# Side-chain changes in a nanobody against a Burkholderiales PAS protein

The target is a PAS and helix-turn-helix domain-containing protein from Burkholderiales: MCISVDRVIQCANEALASMFGYACPALDGQSFQVLYPTVAEFLRTGERIVPIMSAKGRYSDERIMRRANGELFWCHVSGRALDPQQALGAGVWTFEDVSEKRPVTAELTPREREIAALLVEGKTSKMIARETDLSPRTVEMYRAKLMRKFSASTSTELVHKLMGVTR

The starting nanobody, numbered sequentially along its chain, is: QVQLQESGGGLVQAGGSLRLSCAASGSISGIIQTGWYRQAPGKQRELLASIFSDGFIYYADSVKDRFTISRDNAKNTVYLQINSLKPEDTAVYYCNSNTLTSNRILLNYWGQGTQVTVSS

Here is the predicted structure of the unmutated complex.
């Protein structure tokens, strides 16, 4: 848990620092940007927060974040603004490491990436087969490979892991 | 979609140095991070160093005084300078790159590895 102002960490507790692999006081005074995999992801996330925080006074999502050792992991993040009219002003943020439930990566071939994208769109194996000029049996083979790579037991679980969202 | 090729390994005497190269090709604009790993026989793969697109750099404690990671964006190449080599540094050295798609899918790409052998 931490308190922030203008996306700068004012005070982080030991649990948050330890989760990200920092010594306890090391995050104080740091921008949240240091915990993101890229500057672009940091900026994009801020753009997503503003309308929701302004409307509801709270925000929650899952995103990929970066530890002190460079490890990327899925993190469930929840926040509340002290003043909803200053959505990125003073806020309280909580973090939950969900990496055990949601692995960050698999190595995908170009074809596996194509199939994964179509699965996320909700397309059936028959529809994917037509769009990729493959047999439905071949598409099912790729689905099975993806399920193994993402450690998913169901197609619904696979889609959740591919989208990077928990409910 | 991203191909990685390591080079610069070989046989070297203890106390020596090598410069490992990881050249990236293909759809490289999405690469957010490149890291160097090693794996000795019978051991798990170990992260040594990584460099991010924003300039963030990490070194494992075991190597941070002897190894230096750097990037040449013009050549799409990441280097690992490995100095003061010891027989225990003998391993296959791998580079790994991550890409992050707009759908927030993180993809890994591995090179085939380059052997480093340090004789006493």
């Amino acid at each position: 848990m931490c308190i922030s102002v203008d996306r700068v960490i004012q005070c982080a507790n030991e649990a948050l620092a330890s989760m990200f692999g920092y010594a306890c006081p090391a995050l104080d005074g740091q921008s949240f940007q240091v915990l993101y995999p890229t500057v672009a992801e940091f900026l994009r996330t801020g753009e997503r927060i503003v309308p929701i925080m302004s409307a509801k006074g709270r925000y929650s999502d899952e995103r990929i974040m970066r530890r002190a050792n460079g490890e990327l992991f899925w993190c469930h993040v929840s926040g509340r603004a002290l003043d909803p009219q200053q959505a990125l002003g003073a806020g309280v943020w909580t973090f939950e490491d969900v990496s055990e439930k949601r692995p960050v990566t698999a190595e995908l071939t170009p074809r596996e990436r194509e199939i994964a994208a179509l699965l996320v769109e909700g397309k059936t194996s028959k529809m994917i087969a037509r769009e990729t000029d493959l047999s439905p049996r071949t598409v099912e083979m790729y689905r099975a490979k993806l399920m193994r790579k993402f450690s998913a037991s169901t197609s619904t679980e696979l889609v959740h892991k591919l989208m990077g969202v928990t409910r | 979609q991203v191909q990685l090729q390591e080079s610069g390994g070989g046989l070297v005497q203890a106390g020596g140095s090598l410069r490992l190269s990881c050249a990236a090709s293909g759809s490289i604009s999405g690469i957010i991070q490149t890291g160097w790993y090693r794996q000795a026989p019978g051991k798990q793969r170990e992260l040594l160093a990584s460099i991010f697109s924003d300039g963030f750099i990490y070194y494992a404690d075991s190597v941070k005084d002897r190894f230096t990671i750097s990037r040449d964006n013009a050549k799409n190449t990441v280097y690992l300078q490995i100095n003061s080599l010891k027989p225990e540094d003998t391993a296959v050295y791998y580079c790994n790159s991550n890409t992050l798609t707009s759908n927030r899918i993180l993809l890994n790409y591995w090179g085939q590895g380059t052997q480093v052998t340090v004789s006493s």

All structures and effects on binding described here are computed, not measured.

## CDR2 and the CDR3 loop

The first mutant, p.Tyr58Met/p.Leu107Tyr, is far less likely to bind than the starting design, by the model. Originally, Tyr58 in CDR2 rests against target Asn69, and Leu107 in CDR3 meets target Leu108. The mutant cannot be placed reliably on the target, and neither change can be blamed individually. The starting design remains the incumbent, the best so far.

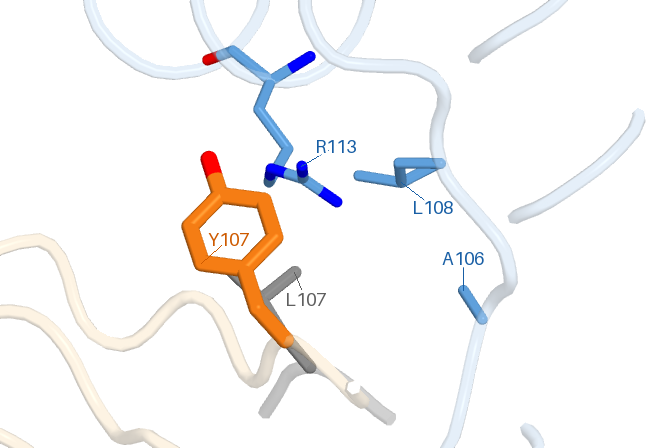
The p.Leu107Tyr change near target Leu108 and Arg113, with the old side chain gray, the new one orange and target residues blue. Only one of the repeated predictions is pictured each time, with dashes for its possible hydrogen bonds; a bond that most other predictions lack is treated as absent in the text.

With p.Ser102Ala in CDR3, predicted binding is essentially unchanged. Serine has no consistent partner, and alanine only grazes target Gly164 as the binder shifts. Removing the hydroxyl seems to matter little, and the change is set aside.

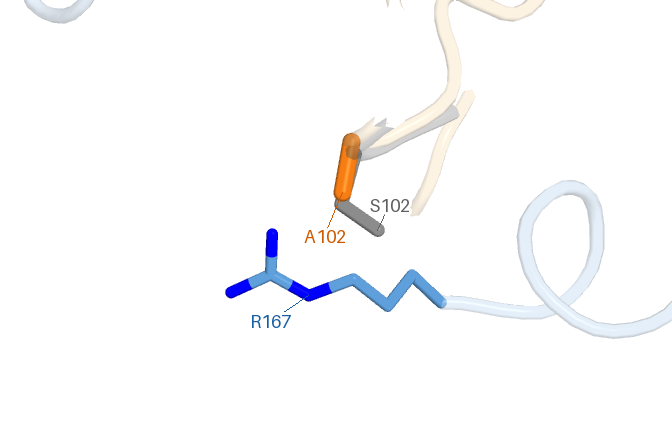
The p.Ser102Ala change with target Arg167, the old binder overlaid on the new pose.

The pair p.Ser102Ala/p.Asn103Ser is predicted to improve binding. Binder Asn103 only brushes target Met163, whereas the smaller serine settles against Gly164. The binder moves, and its Asn108 gains a backbone hydrogen bond to target Arg113, although its Arg104 approaches the like charge of target Arg44. Since Ala102 alone is neutral, Ser103 probably supplies the benefit, perhaps with the alanine's help. This mutant becomes the incumbent.

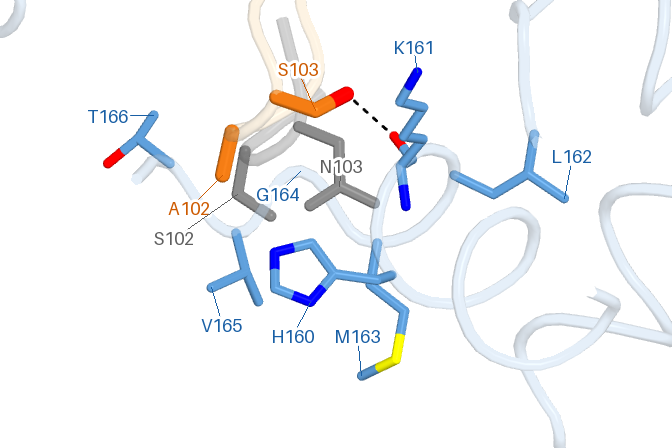
The p.Ser102Ala/p.Asn103Ser changes beside target Met163 and Gly164.

## Aromatic and leucine contacts in CDR2 and CDR3

Predicted affinity is much lower with p.Phe52Ile in CDR2. The incumbent's ring lies against target Arg66, Gly70 and Leu72, while the mutant has no dependable docked position. A shorter, branched side chain presumably cannot cover the same surface.

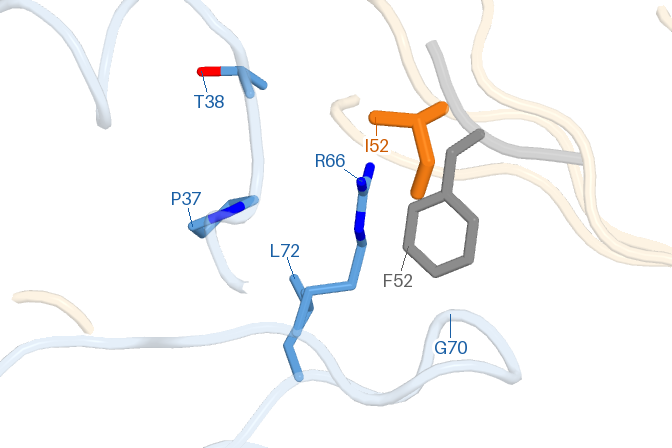
The p.Phe52Ile change among target Arg66, Gly70 and Leu72.

Next, p.Tyr58Leu/p.Leu107Ile is far inferior by the score. It removes the ring beside target Asn69 and moves the branch point of binder residue 107. Both replacements are hydrophobic, so shape may be the issue, but no trustworthy complex emerges to show which change matters.

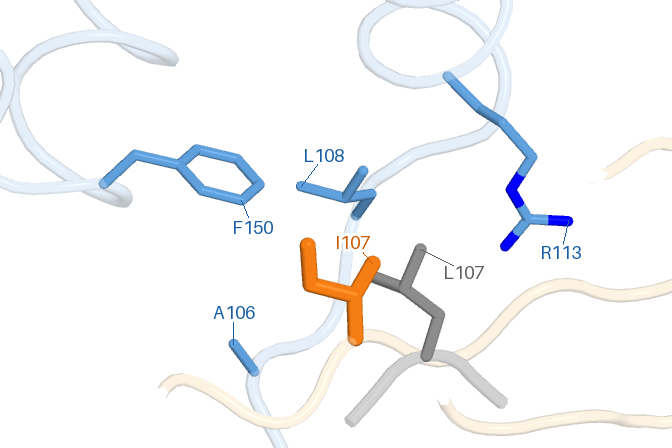
The p.Leu107Ile change near target Leu108, Arg113 and Phe150.

For p.Tyr58Asn/p.Ala102Ser, predicted binding is much weaker. In a shifted pose, binder Asn58 still touches target Asn69 and adds a hydrogen bond to its backbone, while Ser102 gives up faint contacts with target Met163 and Gly164. The lost ring, the restored serine or both could be responsible. A new hydrogen bond does not guarantee a better design.

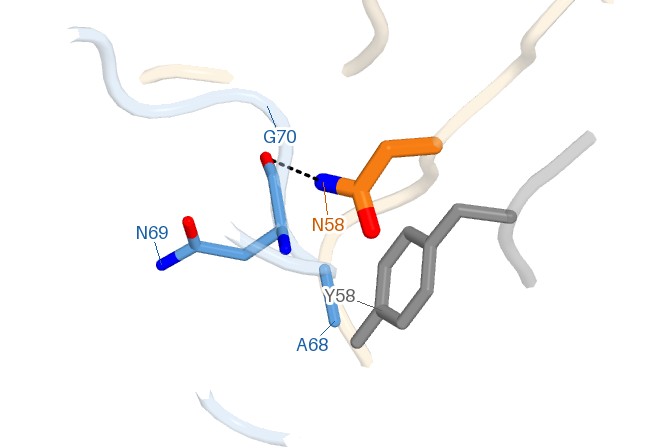
The p.Tyr58Asn change beside target Ala68, Asn69 and Gly70.

In CDR3, p.Leu106Phe is predicted to impair binding severely. The leucine nestles among target Leu72, Val104 and Thr105, and its backbone hydrogen-bonds to that of Val104. A rigid ring may be too bulky here, though the mutant's placement is too uncertain to confirm this.

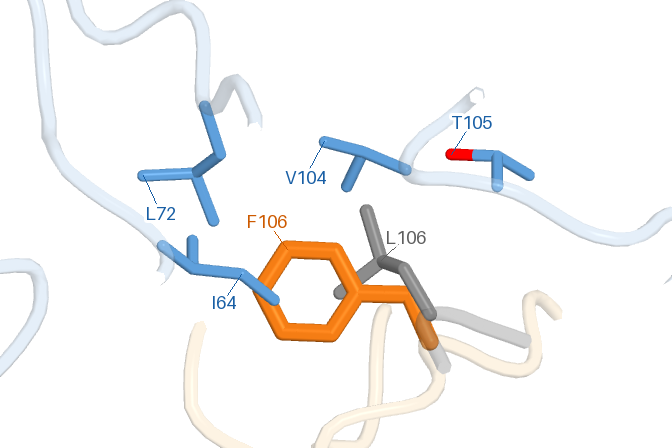
The p.Leu106Phe change among target Leu72, Val104 and Thr105.

Back in CDR2, p.Phe52Asp makes the nanobody far less likely to bind, by the model. Aspartate could in principle pair with target Arg66, but no convincing bound arrangement appears. A small charged group is probably a poor substitute for a ring that also covers target Gly70 and Leu72.

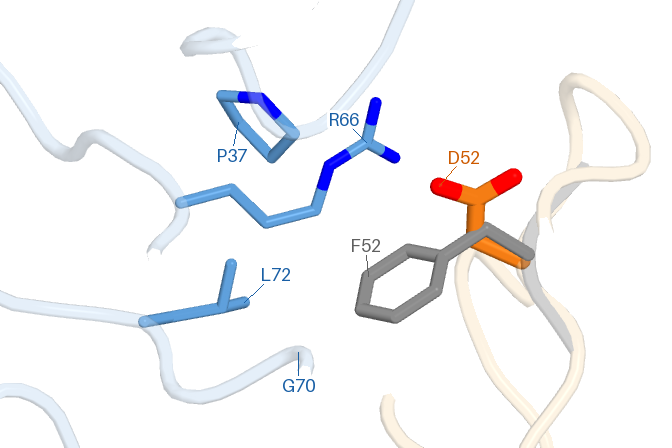
The p.Phe52Asp change overlaid on the earlier pose, near target Arg66, Gly70 and Leu72.

## CDR3 and the target's C-terminal region

Predicted affinity is higher with p.Thr101Val. Threonine only skims target Lys161, Leu162 and Gly164, whereas valine sits against Phe150, Lys161 and Leu162. Swapping a hydroxyl for a methyl group preserves the shape and plausibly suits this largely nonpolar patch.

The binder also repositions. Its Ala102 reaches target Phe150, and its Ser103 hydrogen-bonds to target Glu41. Binder Arg104 trades a salt bridge with target Glu41 for one with Glu107, moving away from the target's positive Arg44 and Arg48. Some of the gain may therefore be indirect. Val101 joins Ala102 and Ser103 in the incumbent.

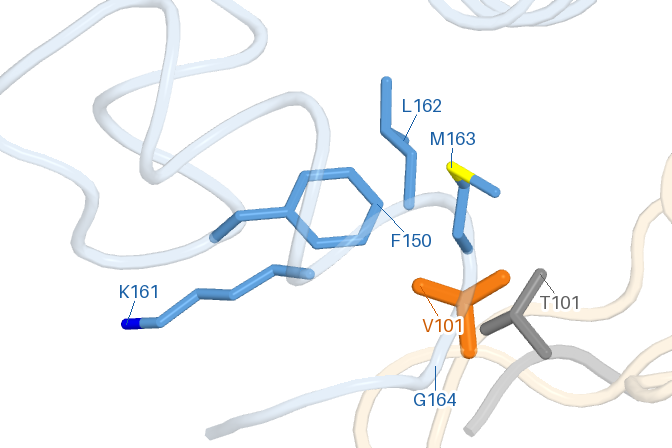
The p.Thr101Val change beside target Phe150, Lys161 and Leu162.

## The surface around target Leu72

The p.Phe52Leu mutant is far inferior to this incumbent by the score. Leucine keeps contact with target Arg66 but loses Gly70 and Leu72. As the pose moves, binder Phe56 leaves target Arg66, and binder Arg104 loses its salt bridge and a hydrogen bond to the backbone of target Lys149. Taken with isoleucine and aspartate, this suggests that position 52 needs a broad ring, beyond mere hydrophobicity.

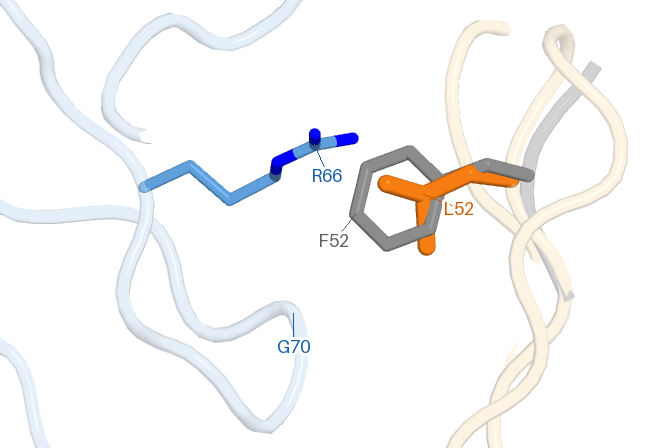
The p.Phe52Leu change near target Arg66 and Gly70.

In CDR1, p.Ile32Phe gives much weaker predicted binding. Like isoleucine, the ring touches target Thr38, but it also reaches Leu72, which binder Phe52 no longer contacts. Binder Arg104 loses the same polar links as in the previous mutant. The larger residue appears to gain its contact at a neighbor's expense.

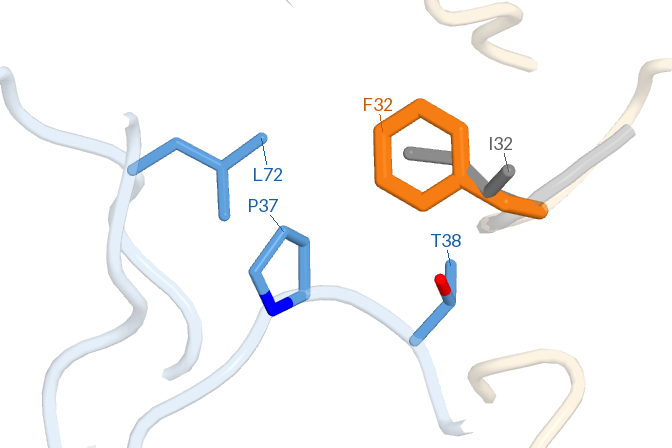
The p.Ile32Phe change beside target Pro37, Thr38 and Leu72.

## The target's Glu107 region and contacts across the CDRs

Predicted affinity stays about level with p.Leu107Trp. Leucine lightly touches target Leu108 and Leu162, while tryptophan lies more fully against Leu108 and Arg113. However, binder Val101 loses target Leu162, and binder Arg104 loses its bonds to target Glu107 and Lys149. Gains and losses may cancel, and the incumbent stands.

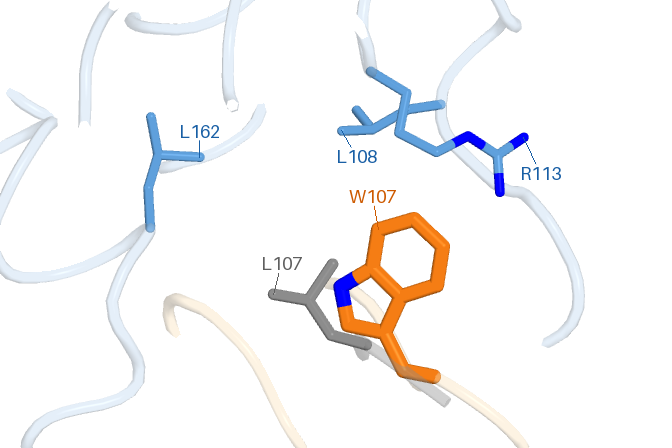
The p.Leu107Trp change near target Leu108, Arg113 and Leu162.

Together, p.Phe56Tyr/p.Arg104Leu are predicted to impair binding. Tyr56 in CDR2 retains the ring's contacts with target Arg66 and Ala68, adding Val34 and a hydrogen bond to the Ala68 backbone. Leu104 in CDR3 still meets target Trp74, but its side chain cannot make arginine's polar bonds, and binder Ile105 loses contact with target Glu107. These losses could outweigh the tyrosine's additions, although neither change is tested alone.

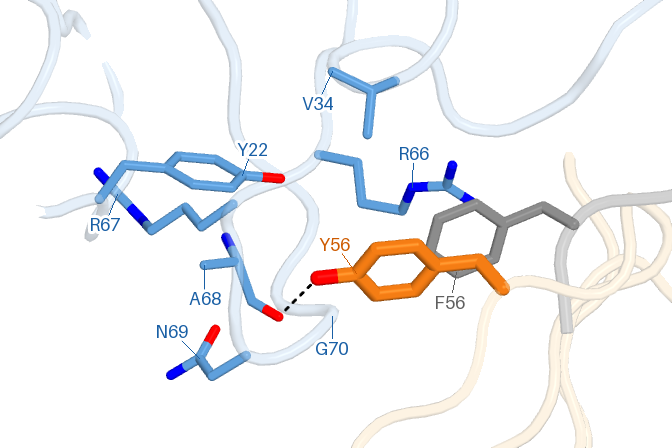
The p.Phe56Tyr change among target Val34, Arg66 and Ala68.

With p.Ser27Arg in CDR1, the nanobody is about as likely to bind, by the model. Serine grazes target Val120 and Met163, while arginine finds no lasting partner. Binder Val101 exchanges target Phe150 and Leu162 for Ala117, and binder Ala102 also leaves Phe150. Position 27 seems peripheral, and the change is not kept.

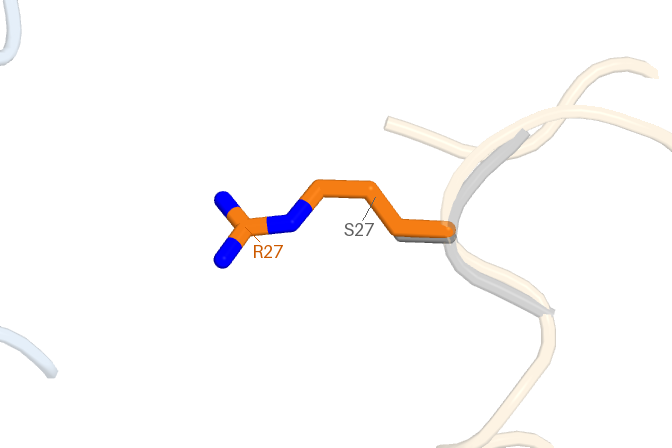
The p.Ser27Arg change, with no target residue close enough to draw.

The CDR3 mutant p.Ile105Leu roughly ties with the incumbent by the score. Isoleucine contacts target Glu107, Leu108 and Phe150, whereas leucine meets Ala116 in a shifted pose. Binder Val101 and Ala102 lose packing, but binder Gln33 hydrogen-bonds to the target's Gly70 backbone, and binder Arg104 reaches target Met163 and Gly164. This looks like an even exchange, and Ile105 stays.

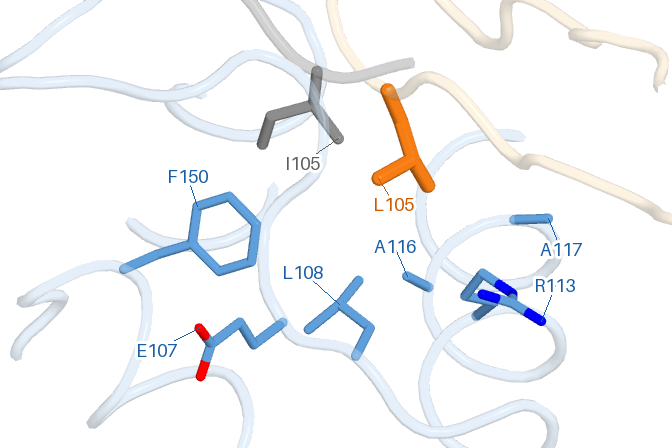
The p.Ile105Leu change near target Glu107, Leu108, Ala116 and Phe150.

Predicted binding is weaker with p.Gln33Leu in CDR1. Glutamine lies just within reach of target Gly70 and Leu72, and leucine keeps only the faint Leu72 contact. Binder Arg104 loses its salt bridge to target Glu107, but that also happens with the neutral p.Leu107Trp, so the contacts do not fully explain the decline.

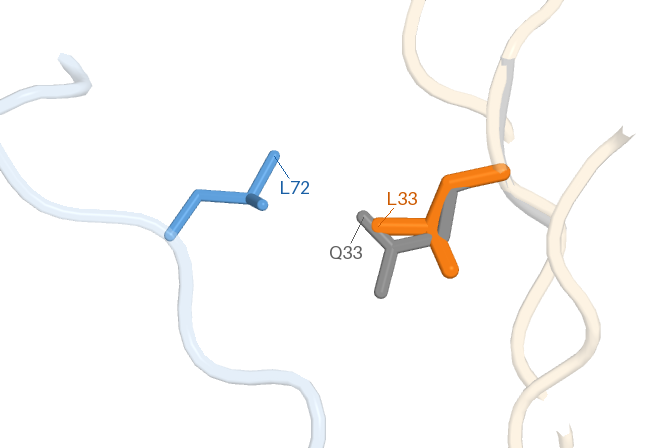
The p.Gln33Leu change beside target Leu72.

## The whole interface

The best design overall carries p.Thr101Val/p.Ser102Ala/p.Asn103Ser. Its predicted binding is much stronger than that of the starting nanobody, and its interface is modelled with moderate confidence.

Its sequence is: QVQLQESGGGLVQAGGSLRLSCAASGSISGIIQTGWYRQAPGKQRELLASIFSDGFIYYADSVKDRFTISRDNAKNTVYLQINSLKPEDTAVYYCNSNTLVASRILLNYWGQGTQVTVSS

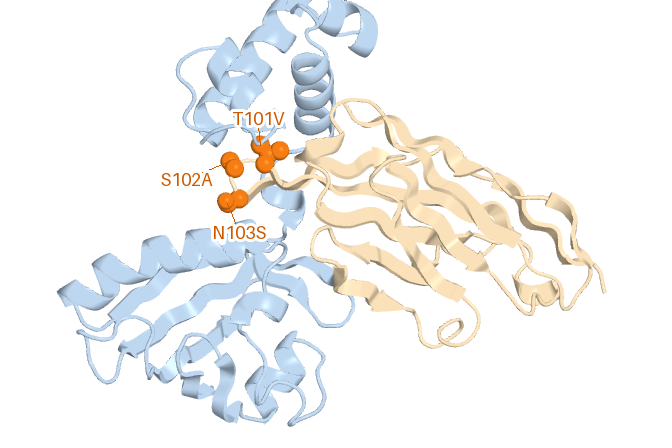
The final complex, with the target pale blue, the binder pale orange and the changed side chains as orange spheres.

The predictions favor an aromatic CDR2 against the target's Arg66 to Leu72 stretch. Binder Phe52 has the clearest support, since every replacement tried is far inferior. Binder Tyr58 and Phe56 are worth keeping, though they are altered only in combinations. The salt bridge from binder Asp54 to target Arg66 and the contact of binder Leu100 with target Glu41 appear in both the starting and final designs, but go untested.

In CDR3, the predictions favor nonpolar Val101 near target Phe150 and Leu162, small residues at 102 and 103, and Leu106 against target Leu72 and Val104. Binder Arg104 appears well placed beside target Glu107, away from the target's arginines. Binder positions 27, 105 and 107 each tolerate a substitution without benefit. The predictions argue against smaller side chains at 52, phenylalanine at 32 or 106, and leucine in place of polar Gln33.